# Pairing a minibinder with a cupin strand

The target is a cupin domain protein from Gammaproteobacteria: MKRGLSALGLCITCSLGFYAQASEEPAQQVYRGADQKHFQGPSDLFTGEVNVEMLFPENDVAHYSAAYVTFAAGARTAWHQHPAGQHMIVTSGVALTGTRDGKVIRFAKGDSVWCPPGIDHWHGATPEAPMTHLVVTAAKQGPNVVWKEKVTDQQYLSQP

We start from a minibinder of 64 residues: MEYLAELEKDGNVFVLYQNDDGTFSVLAYDDDDPPDEVEVTPDPDDGYYTFEYKGKKYYLFAIA

Predicted complex (target, then binder):
């Protein structure tokens, strides 16, 4: 009689009890300027030509994002607010930012403005020259921007 | 679910959010009605979203 199956009932070795599986280690993340997405601000939310260059997204630890925003002369955003606030840092040219009370702040390369939560504002270039600023926008559970109506020429030209 | 941006226009409040499966949706709120869910056409650029509501075209922007 020949046995039809050599079922060596070898115990499945549970040699995995101390097996340390390599996990992904945290690493530095580089965002190359040449690889960043650019897009035009839509005319429903911007007046004039506006280009946005994404710099870095928010992550699970750092709850803020950044972009470079370049405004042609005379260009500006619609009225909007940032529920967790925004920093604006000029990298080229002169920026204007205005609030509903009619105040307009003029700030230049190397200057920065903090816009706190709940403040309707706009920002843009001067009528005469283009401007680029870096924006750093915080996020807390909920939208990081609330868009409203466009800024009229009269509101925009009401400079200090 | 992750909320990205909001737009107040034409008597509506539009709320853009990203679903857990990575798709995007808009909720359209007016008055006391429950919000309408609106299909979003993502622009190939990440910060730029379009949708139609009651015969009008709208744009939302995730960064200002």
């Amino acid at each position: 009689m020949k046995r039809g199956l050599s079922a060596l009932g070898l115990c499945i070795t549970c040699s995995l009890g101390f097996y340390a599986q390599a996990s992904e280690e945290p690493a530095q993340q580089v965002y190359r300027g040449a690889d960043q997405k650019h897009f035009q601000g839509p005319s429903d939310l911007f007046t004039g030509e506006v280009n946005v260059e994404m710099l870095f997204p928010e992550n699970d630890v750092a709850h803020y994002s950044a972009a470079y925003v370049t405004f042609a002369a005379g260009a500006r955003t619609a009225w909007h607010q940032h529920p967790a606030g925004q920093h604006m840092i000029v990298t080229s040219g002169v920026a204007l930012t205005g609030t509903r009370d009619g105040k307009v702040i003029r700030f230049a390369k190397g200057d920065s403005v903090w816009c706190p939560p709940g403040i309707d504002h706009w920002h843009g270039a001067t009528p005469e020259a283009p401007m680029t600023h870096l924006v750093v926008t915080a996020a807390k559970q909920g939208p990081n921007v609330v868009w409203k109506e466009k800024v009229t020429d009269q509101q925009y030209l009401s400079q200090p | 679910m992750e909320y990205l941006a909001e737009l107040e226009k034409d008597g509506n409040v539009f709320v853009l959010y990203q679903n857990d499966d990575g798709t995007f949706s808009v909720l359209a709120y007016d008055d006391d009605d429950p919000p309408d869910e609106v299909e979003v056409t993502p622009d190939p650029d990440d910060g730029y979203y379009t949708f139609e509501y009651k015969g009008k075209k709208y744009y939302l922007f995730a960064i200002a």

The binder's first strand makes backbone hydrogen bonds with target Asn144, Val145 and Trp147. Near the binder's other end, Phe61 rests among target Phe39, Pro42, Phe46, Val52 and Trp147, while binder Ile63 meets target Met54.

Every structure and binding effect here comes from computation, not measurement. Each trial mutates the baseline, the best binder so far, and is compared with it.

## The paired strand and its surroundings

Tell me, what does Y48S do to affinity for the target? It leaves predicted affinity about the same. Binder Tyr48 lies against target Pro42, which serine hardly reaches. Aromatic rings often sit well on proline, but this contact seems dispensable. The baseline stays.

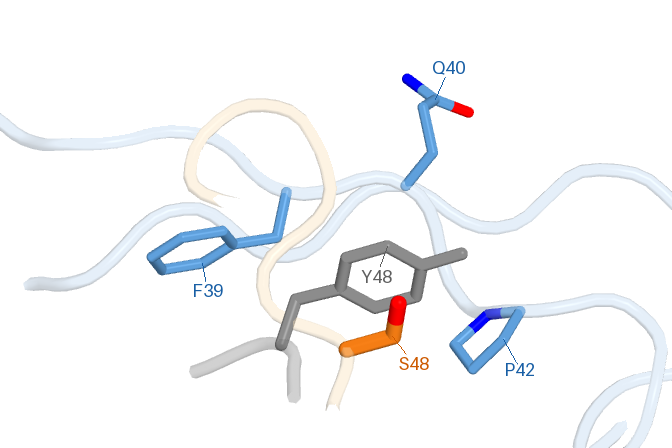
Y48S near target Phe39, Gln40 and Pro42, with the old side chain gray, the new one orange and target residues blue. Each close-up shows one of several predicted models, with close polar atoms joined by dashes; a bond that most other predictions lack is treated as absent in the text.

Does A5I leave affinity where it was? No, predicted affinity increases. Binder Ala5 only grazes target Pro143 and Val145, whereas isoleucine settles against Val145. A branched, nonpolar side chain suits both a strand and a neighboring valine, which may explain the gain. Binder Ala64 also gains a backbone hydrogen bond to target His123. A5I enters the baseline.

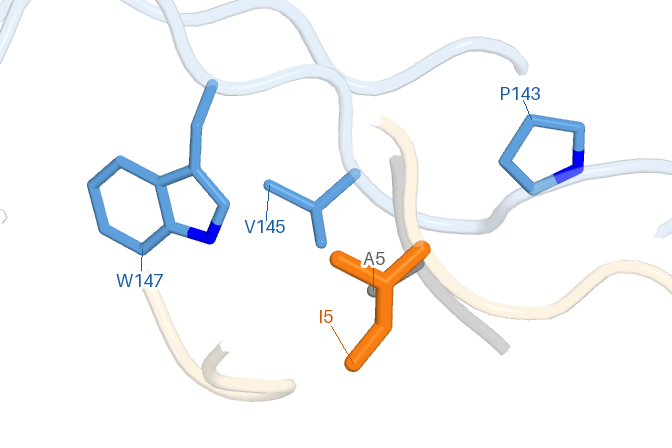
A5I beside target Pro143, Val145 and Trp147.

Is E6L+Y59F+L60F+I63F a weaker or stronger partner for the target? Far weaker, the prediction says. Binder Leu6 preserves the glutamate's contacts, and Phe63 adds target Phe39. But binder Phe59 loses target Pro42, Phe60 gives up a faint contact with target Leu45, and binder Glu8 comes off target Val146. A new hydrogen bond from binder Tyr48 to the target's Gln40 backbone apparently cannot compensate. We cannot single out a culprit.

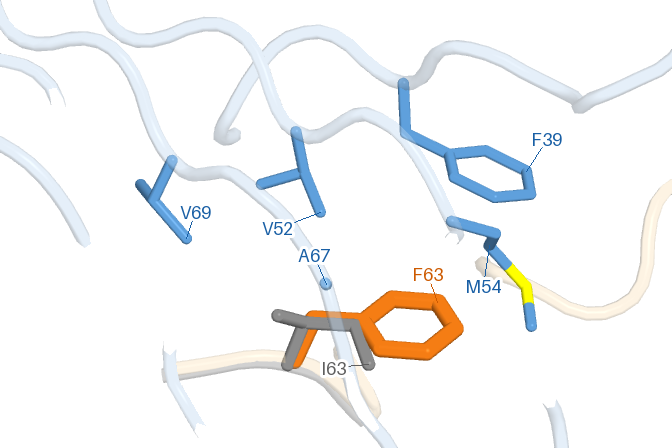
I63F among target Phe39, Val52, Met54, Ala67 and Val69.

Would E6D be a step backward? Yes, modelled binding worsens greatly. Binder Glu6 lies across target Pro143 and Val146 while its backbone pairs with Val145 and Trp147. With aspartate, the binder adopts a different pose, and the residue merely brushes target Pro57. The charge is the same, so the shorter reach or aspartate's poor fit to strands may be responsible.

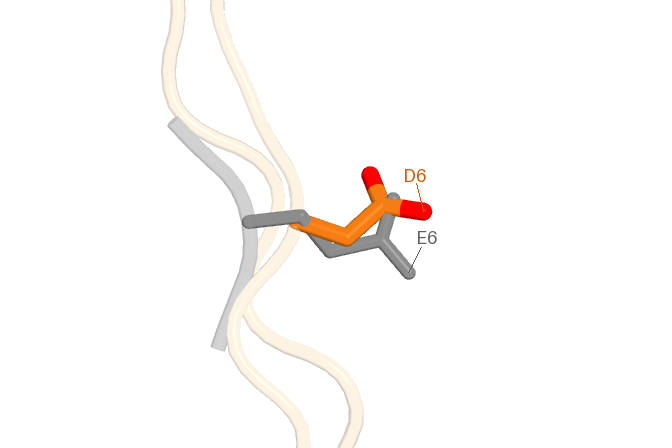
E6D, with the two binders superimposed.

## The later strands and the C-terminal tail

Should we prioritize Y49S when choosing binders to make? No, predicted binding falls sharply. Binder Tyr49 has no lasting contact with the target, yet the serine variant cannot be placed reliably. Contacts do not explain this; perhaps the ring supports the binder's own fold.

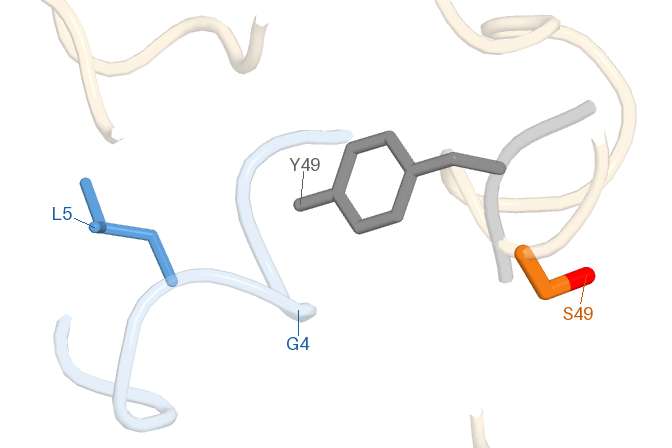
Y49S overlaid on the baseline pose, near target Gly4 and Leu5.

Does L4S+E8R+K9Q+A64S do anything to binding at all? Yes, it is predicted to weaken it severely, leaving the pose uncertain. In the baseline, binder Leu4 pairs with target Asn144, binder Glu8 and Lys9 form salt bridges with target Lys148 and Asp44, and binder Ala64 tucks against target His80 and Trp147. Reversing one charge and removing another could be costly, though this trial cannot separate the mutations.

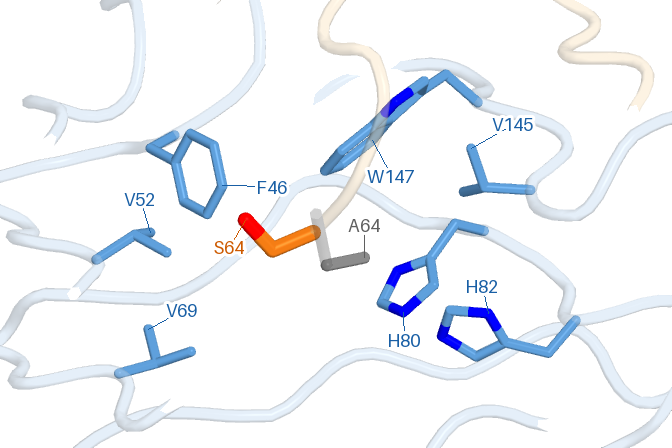
A64S overlaid on the baseline pose, near target His80, His82 and Trp147.

What, then, does A64L do to affinity? It lowers computed affinity a great deal, and no dependable complex emerges. Binder Ala64 fits its methyl group against target His80 and Trp147 while its backbone bonds to His123. Leucine is also nonpolar, so size is the likely problem: it may not fit with the backbone in that position.

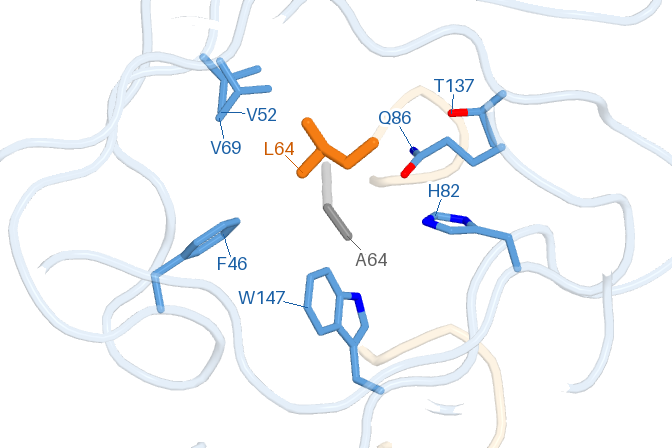
A64L among target Phe46, Val52, Val69, His82 and Trp147.

Does F61Q leave affinity intact? Yes, predicted affinity is essentially intact. In this baseline, binder Phe61 touches target Phe39, Gly41, Pro42, Phe46 and Val52. Glutamine retains only Phe39 from that patch, but keeps the backbone hydrogen bond to target Trp147. The backbone may matter more here than the ring, however well surrounded the ring looks. With no gain, Phe61 stays.

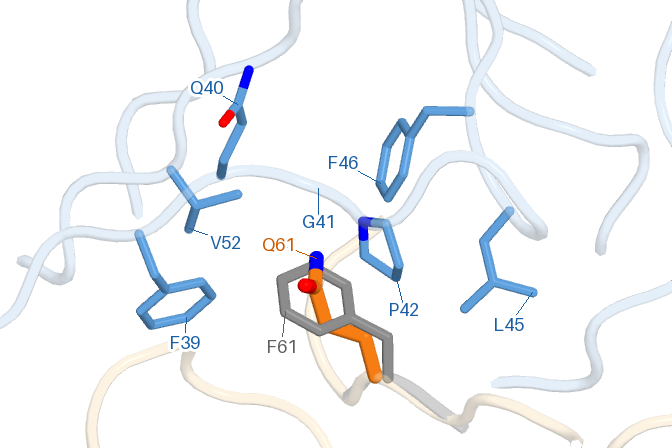
F61Q beside target Phe39, Pro42, Phe46 and Val52.

## The first strand and the nonpolar patch

Is E6Q a weaker or stronger partner? Stronger, by the prediction. Binder Gln6 keeps the packing against target Pro143 and Val146 and the backbone bonds to Val145 and Trp147, so the contacts reveal no cause. Glutamine has glutamate's length without its charge, which may make lying on a nonpolar surface less costly. E6Q joins A5I in the baseline.

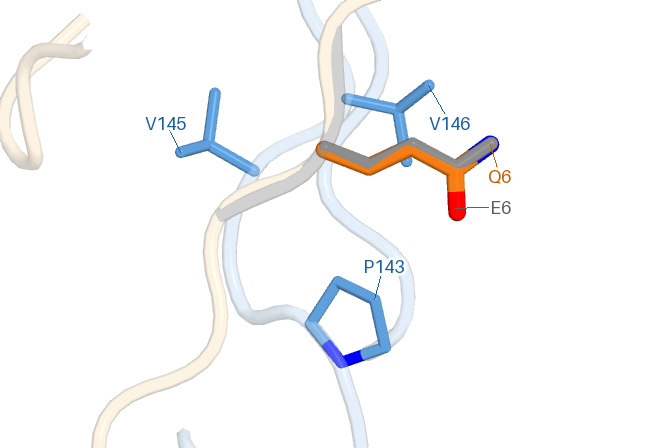
E6Q against target Pro143, Val145 and Val146.

Would L4N+Q6V+E8D+P44I be a step backward? Yes, a long one in predicted binding, with no trustworthy pose. Binder Pro44 only skims target Phe39, but binder Leu4, Gln6 and Glu8 all pair with the target's backbone. Asparagine and aspartate are poor strand formers and may undermine that pairing, although neither is tested alone here.

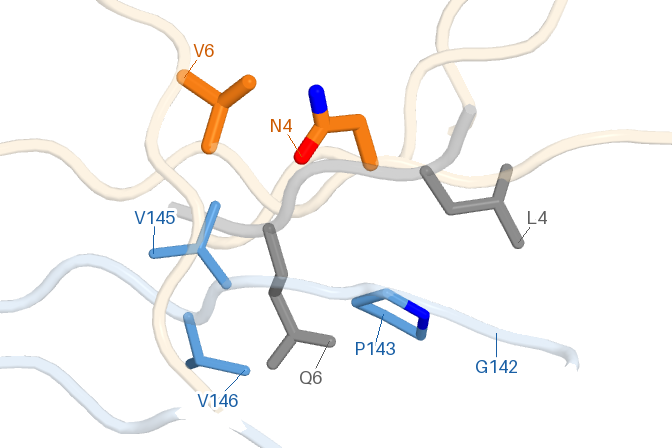
L4N+Q6V overlaid on the baseline pose, beside target Gly142, Pro143, Val145 and Val146.

Should we prioritize I63F on its own? There is no particular reason to, as expected binding hardly moves. Binder Ile63 contacts target Val52 and Met54; phenylalanine keeps both and adds Phe39 without benefit. This suggests that I63F alone does not account for the earlier combined loss, though the baseline has since changed. Ile63 stays.

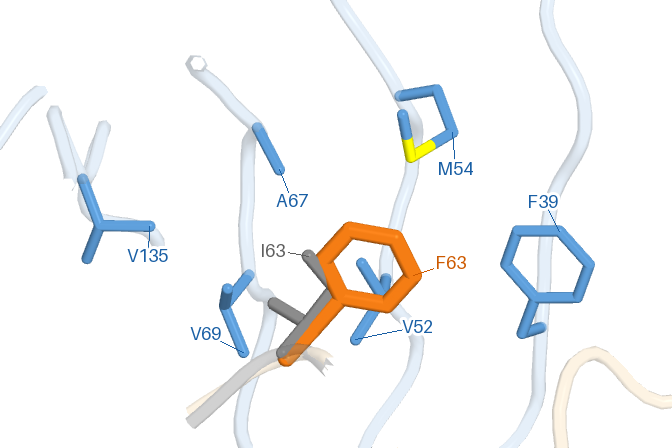
I63F among target Phe39, Val52, Met54 and Val135.

Does T50S do anything to binding at all? Not really, it is computed to be neutral. Neither threonine nor serine at binder position 50 steadily engages the target. Binder Tyr59 slips off target Pro42 at no evident cost, and the baseline stands.

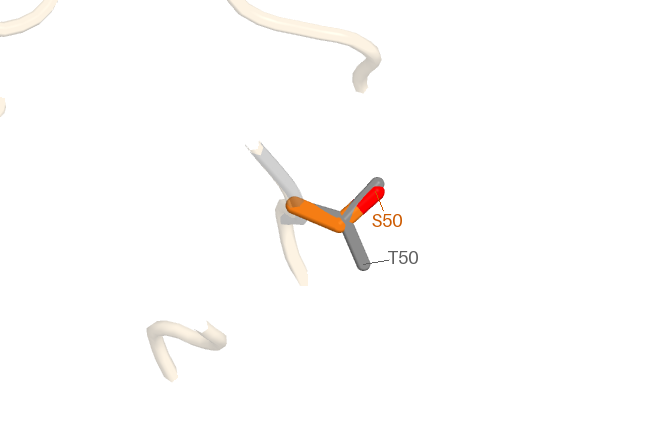
T50S, with no target residue close enough to draw.

## The loops and the ends of the first strand

Tell me, what does Y3Q+L4F+D46V+G47K do to affinity? It lowers predicted affinity. Binder Gln3 hydrogen-bonds to target Ser65, where the baseline's tyrosine has no stable contact. Binder Phe4 keeps its backbone pairing and adds target Gly142 and Pro143. Binder Lys47 meets target Phe39 more fully than glycine does, while binder position 46 remains peripheral. Binder Tyr59 loses target Pro42, but that looks harmless with T50S, so the contacts leave this decline unexplained.

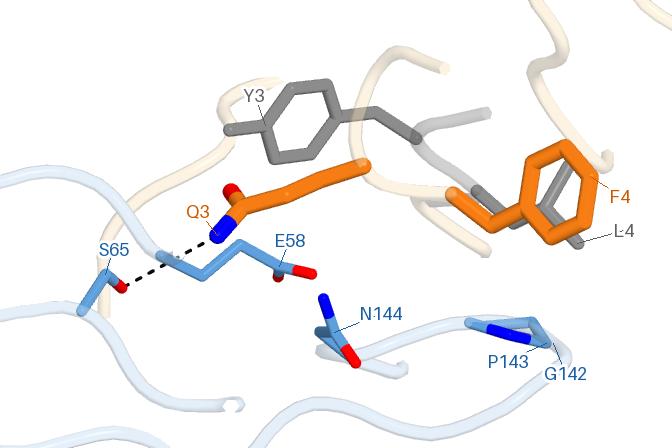
Y3Q+L4F near target Glu58, Ser65, Gly142, Pro143 and Asn144.

Does L7H+E8I+D46Y+I63K leave affinity intact? No, modelled affinity drops steeply, and the binder's placement becomes doubtful. Binder Asp46 is marginal to the interface, but Leu7 rests on target Trp147 and Glu8 makes a salt bridge with target Lys148. I63K would also put a charge where isoleucine meets the target's nonpolar Val52 and Met54. Any of these mutations could contribute.

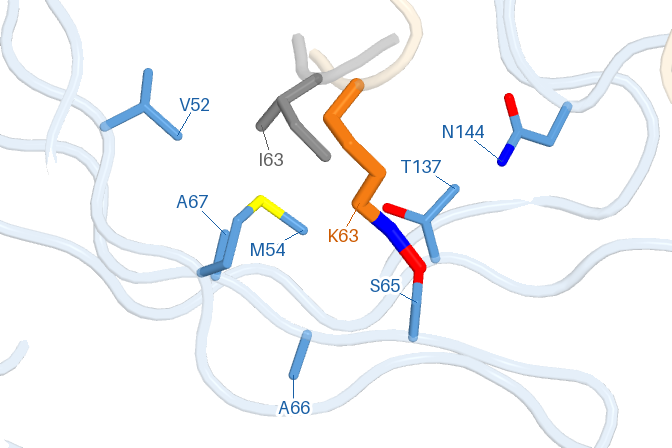
I63K near target Val52, Met54 and Ala67.

Is D46K a weaker or stronger partner? Stronger, it appears from the computation. Like aspartate, binder Lys46 scarcely reaches target Phe39 and Gln40. Elsewhere, binder Ile63 gains target Ala67, while binder Tyr59 and Phe61 lose packing against target Pro42 and Trp147. These shifts offer no clear explanation; reducing the charge of a very acidic binder loop may help. D46K is carried forward.

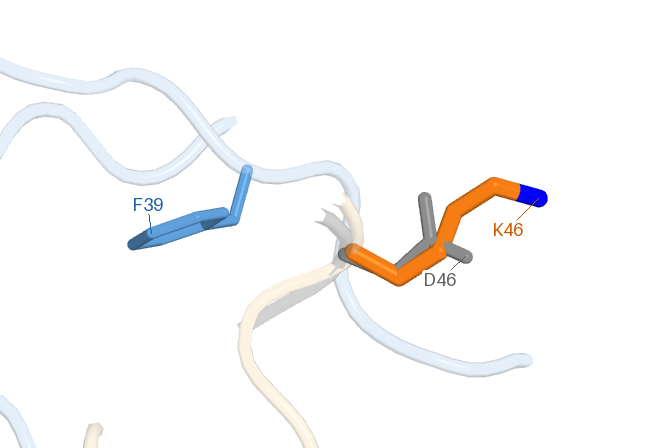
D46K near target Phe39.

Would E2K+K9R+Y59V+A62Q be a step backward? No, a step forward in predicted binding. Binder Lys2 forms a salt bridge with target Glu58, where glutamate offers a like charge and no steady contact. Binder Arg9 trades lysine's salt bridge with target Asp44 for hydrogen bonds to the backbones of target Asp44 and Lys148.

Binder Val59 touches target Pro42 as well as Asp44, and binder Gln62 hydrogen-bonds to target Asn144, where alanine only grazes target Val145. Binder Phe61 and Ile63 lose target Gly41 and Ala67. Better polar matching plausibly helps, but the credit belongs to the group, which enters the baseline together.

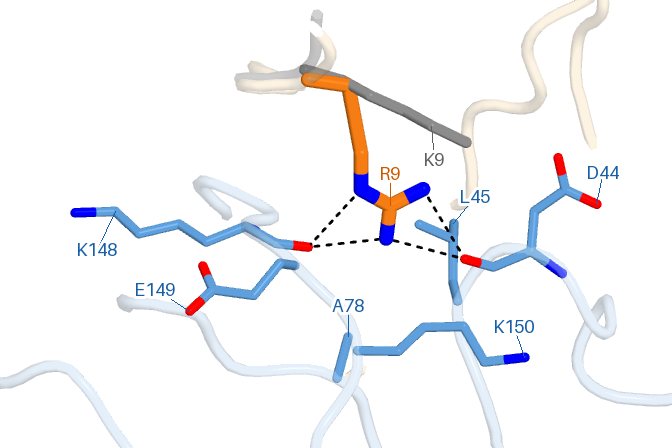
K9R near target Asp44, Leu45, Lys148 and Glu149.

Should we prioritize I5W+Q6R+R9I+V59K? No, expected binding falls a long way. Binder Trp5 and Arg6 retain their predecessors' contacts, and Lys59 exchanges target Pro42 for a salt bridge with target Asp44. But binder Ile9 rests on target Glu149 without arginine's hydrogen bonds, and binder Gln62 loses its bond to target Asn144. Those losses, or renewed charge at position 6, may contribute; the trial cannot tell us which.

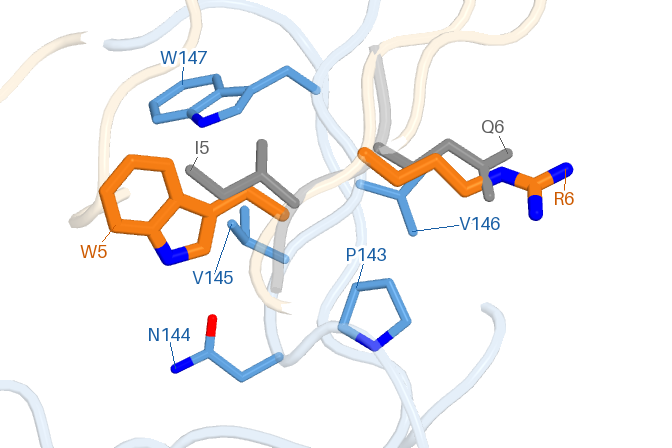
I5W+Q6R along target Pro143 through Trp147.

## The whole interface

The best design carries E2K+A5I+E6Q+K9R+D46K+Y59V+A62Q. Its interface is confidently modelled, and it is predicted to bind far better than the starting design.

Its sequence is: MKYLIQLERDGNVFVLYQNDDGTFSVLAYDDDDPPDEVEVTPDPDKGYYTFEYKGKKYVLFQIA

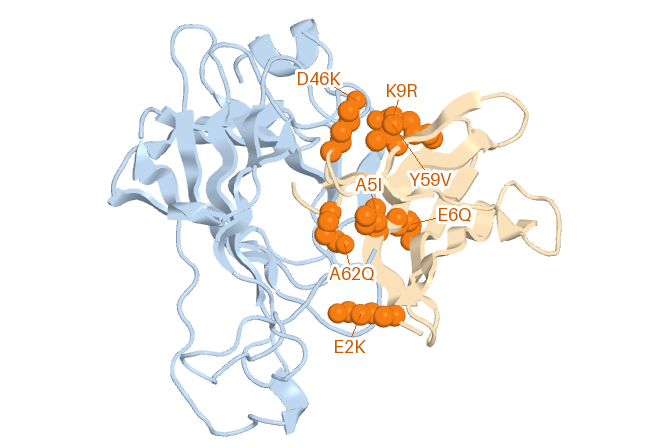
The final complex, with the target pale blue, the binder pale orange and side chains that differ from the start as orange spheres.

So what does this target want? The predictions favor a binder strand whose positions 4, 6 and 8 pair with the backbone of target Asn144, Val145 and Trp147. Along it, they prefer a branched nonpolar isoleucine at 5 and a neutral glutamine at 6, with Leu7 and Glu8 retained against target Trp147 and Lys148.

In the binder's tail, they favor a nonpolar residue at 63 and a small alanine at 64, while position 61 accepts phenylalanine or glutamine with its backbone bond preserved. Around the edges, they favor binder Lys46 and, as a set, Lys2, Arg9, Val59 and Gln62.

They argue against aspartate at binder position 6, leucine at 64 and serine in place of Tyr49, and against assuming that added contacts make a better binder.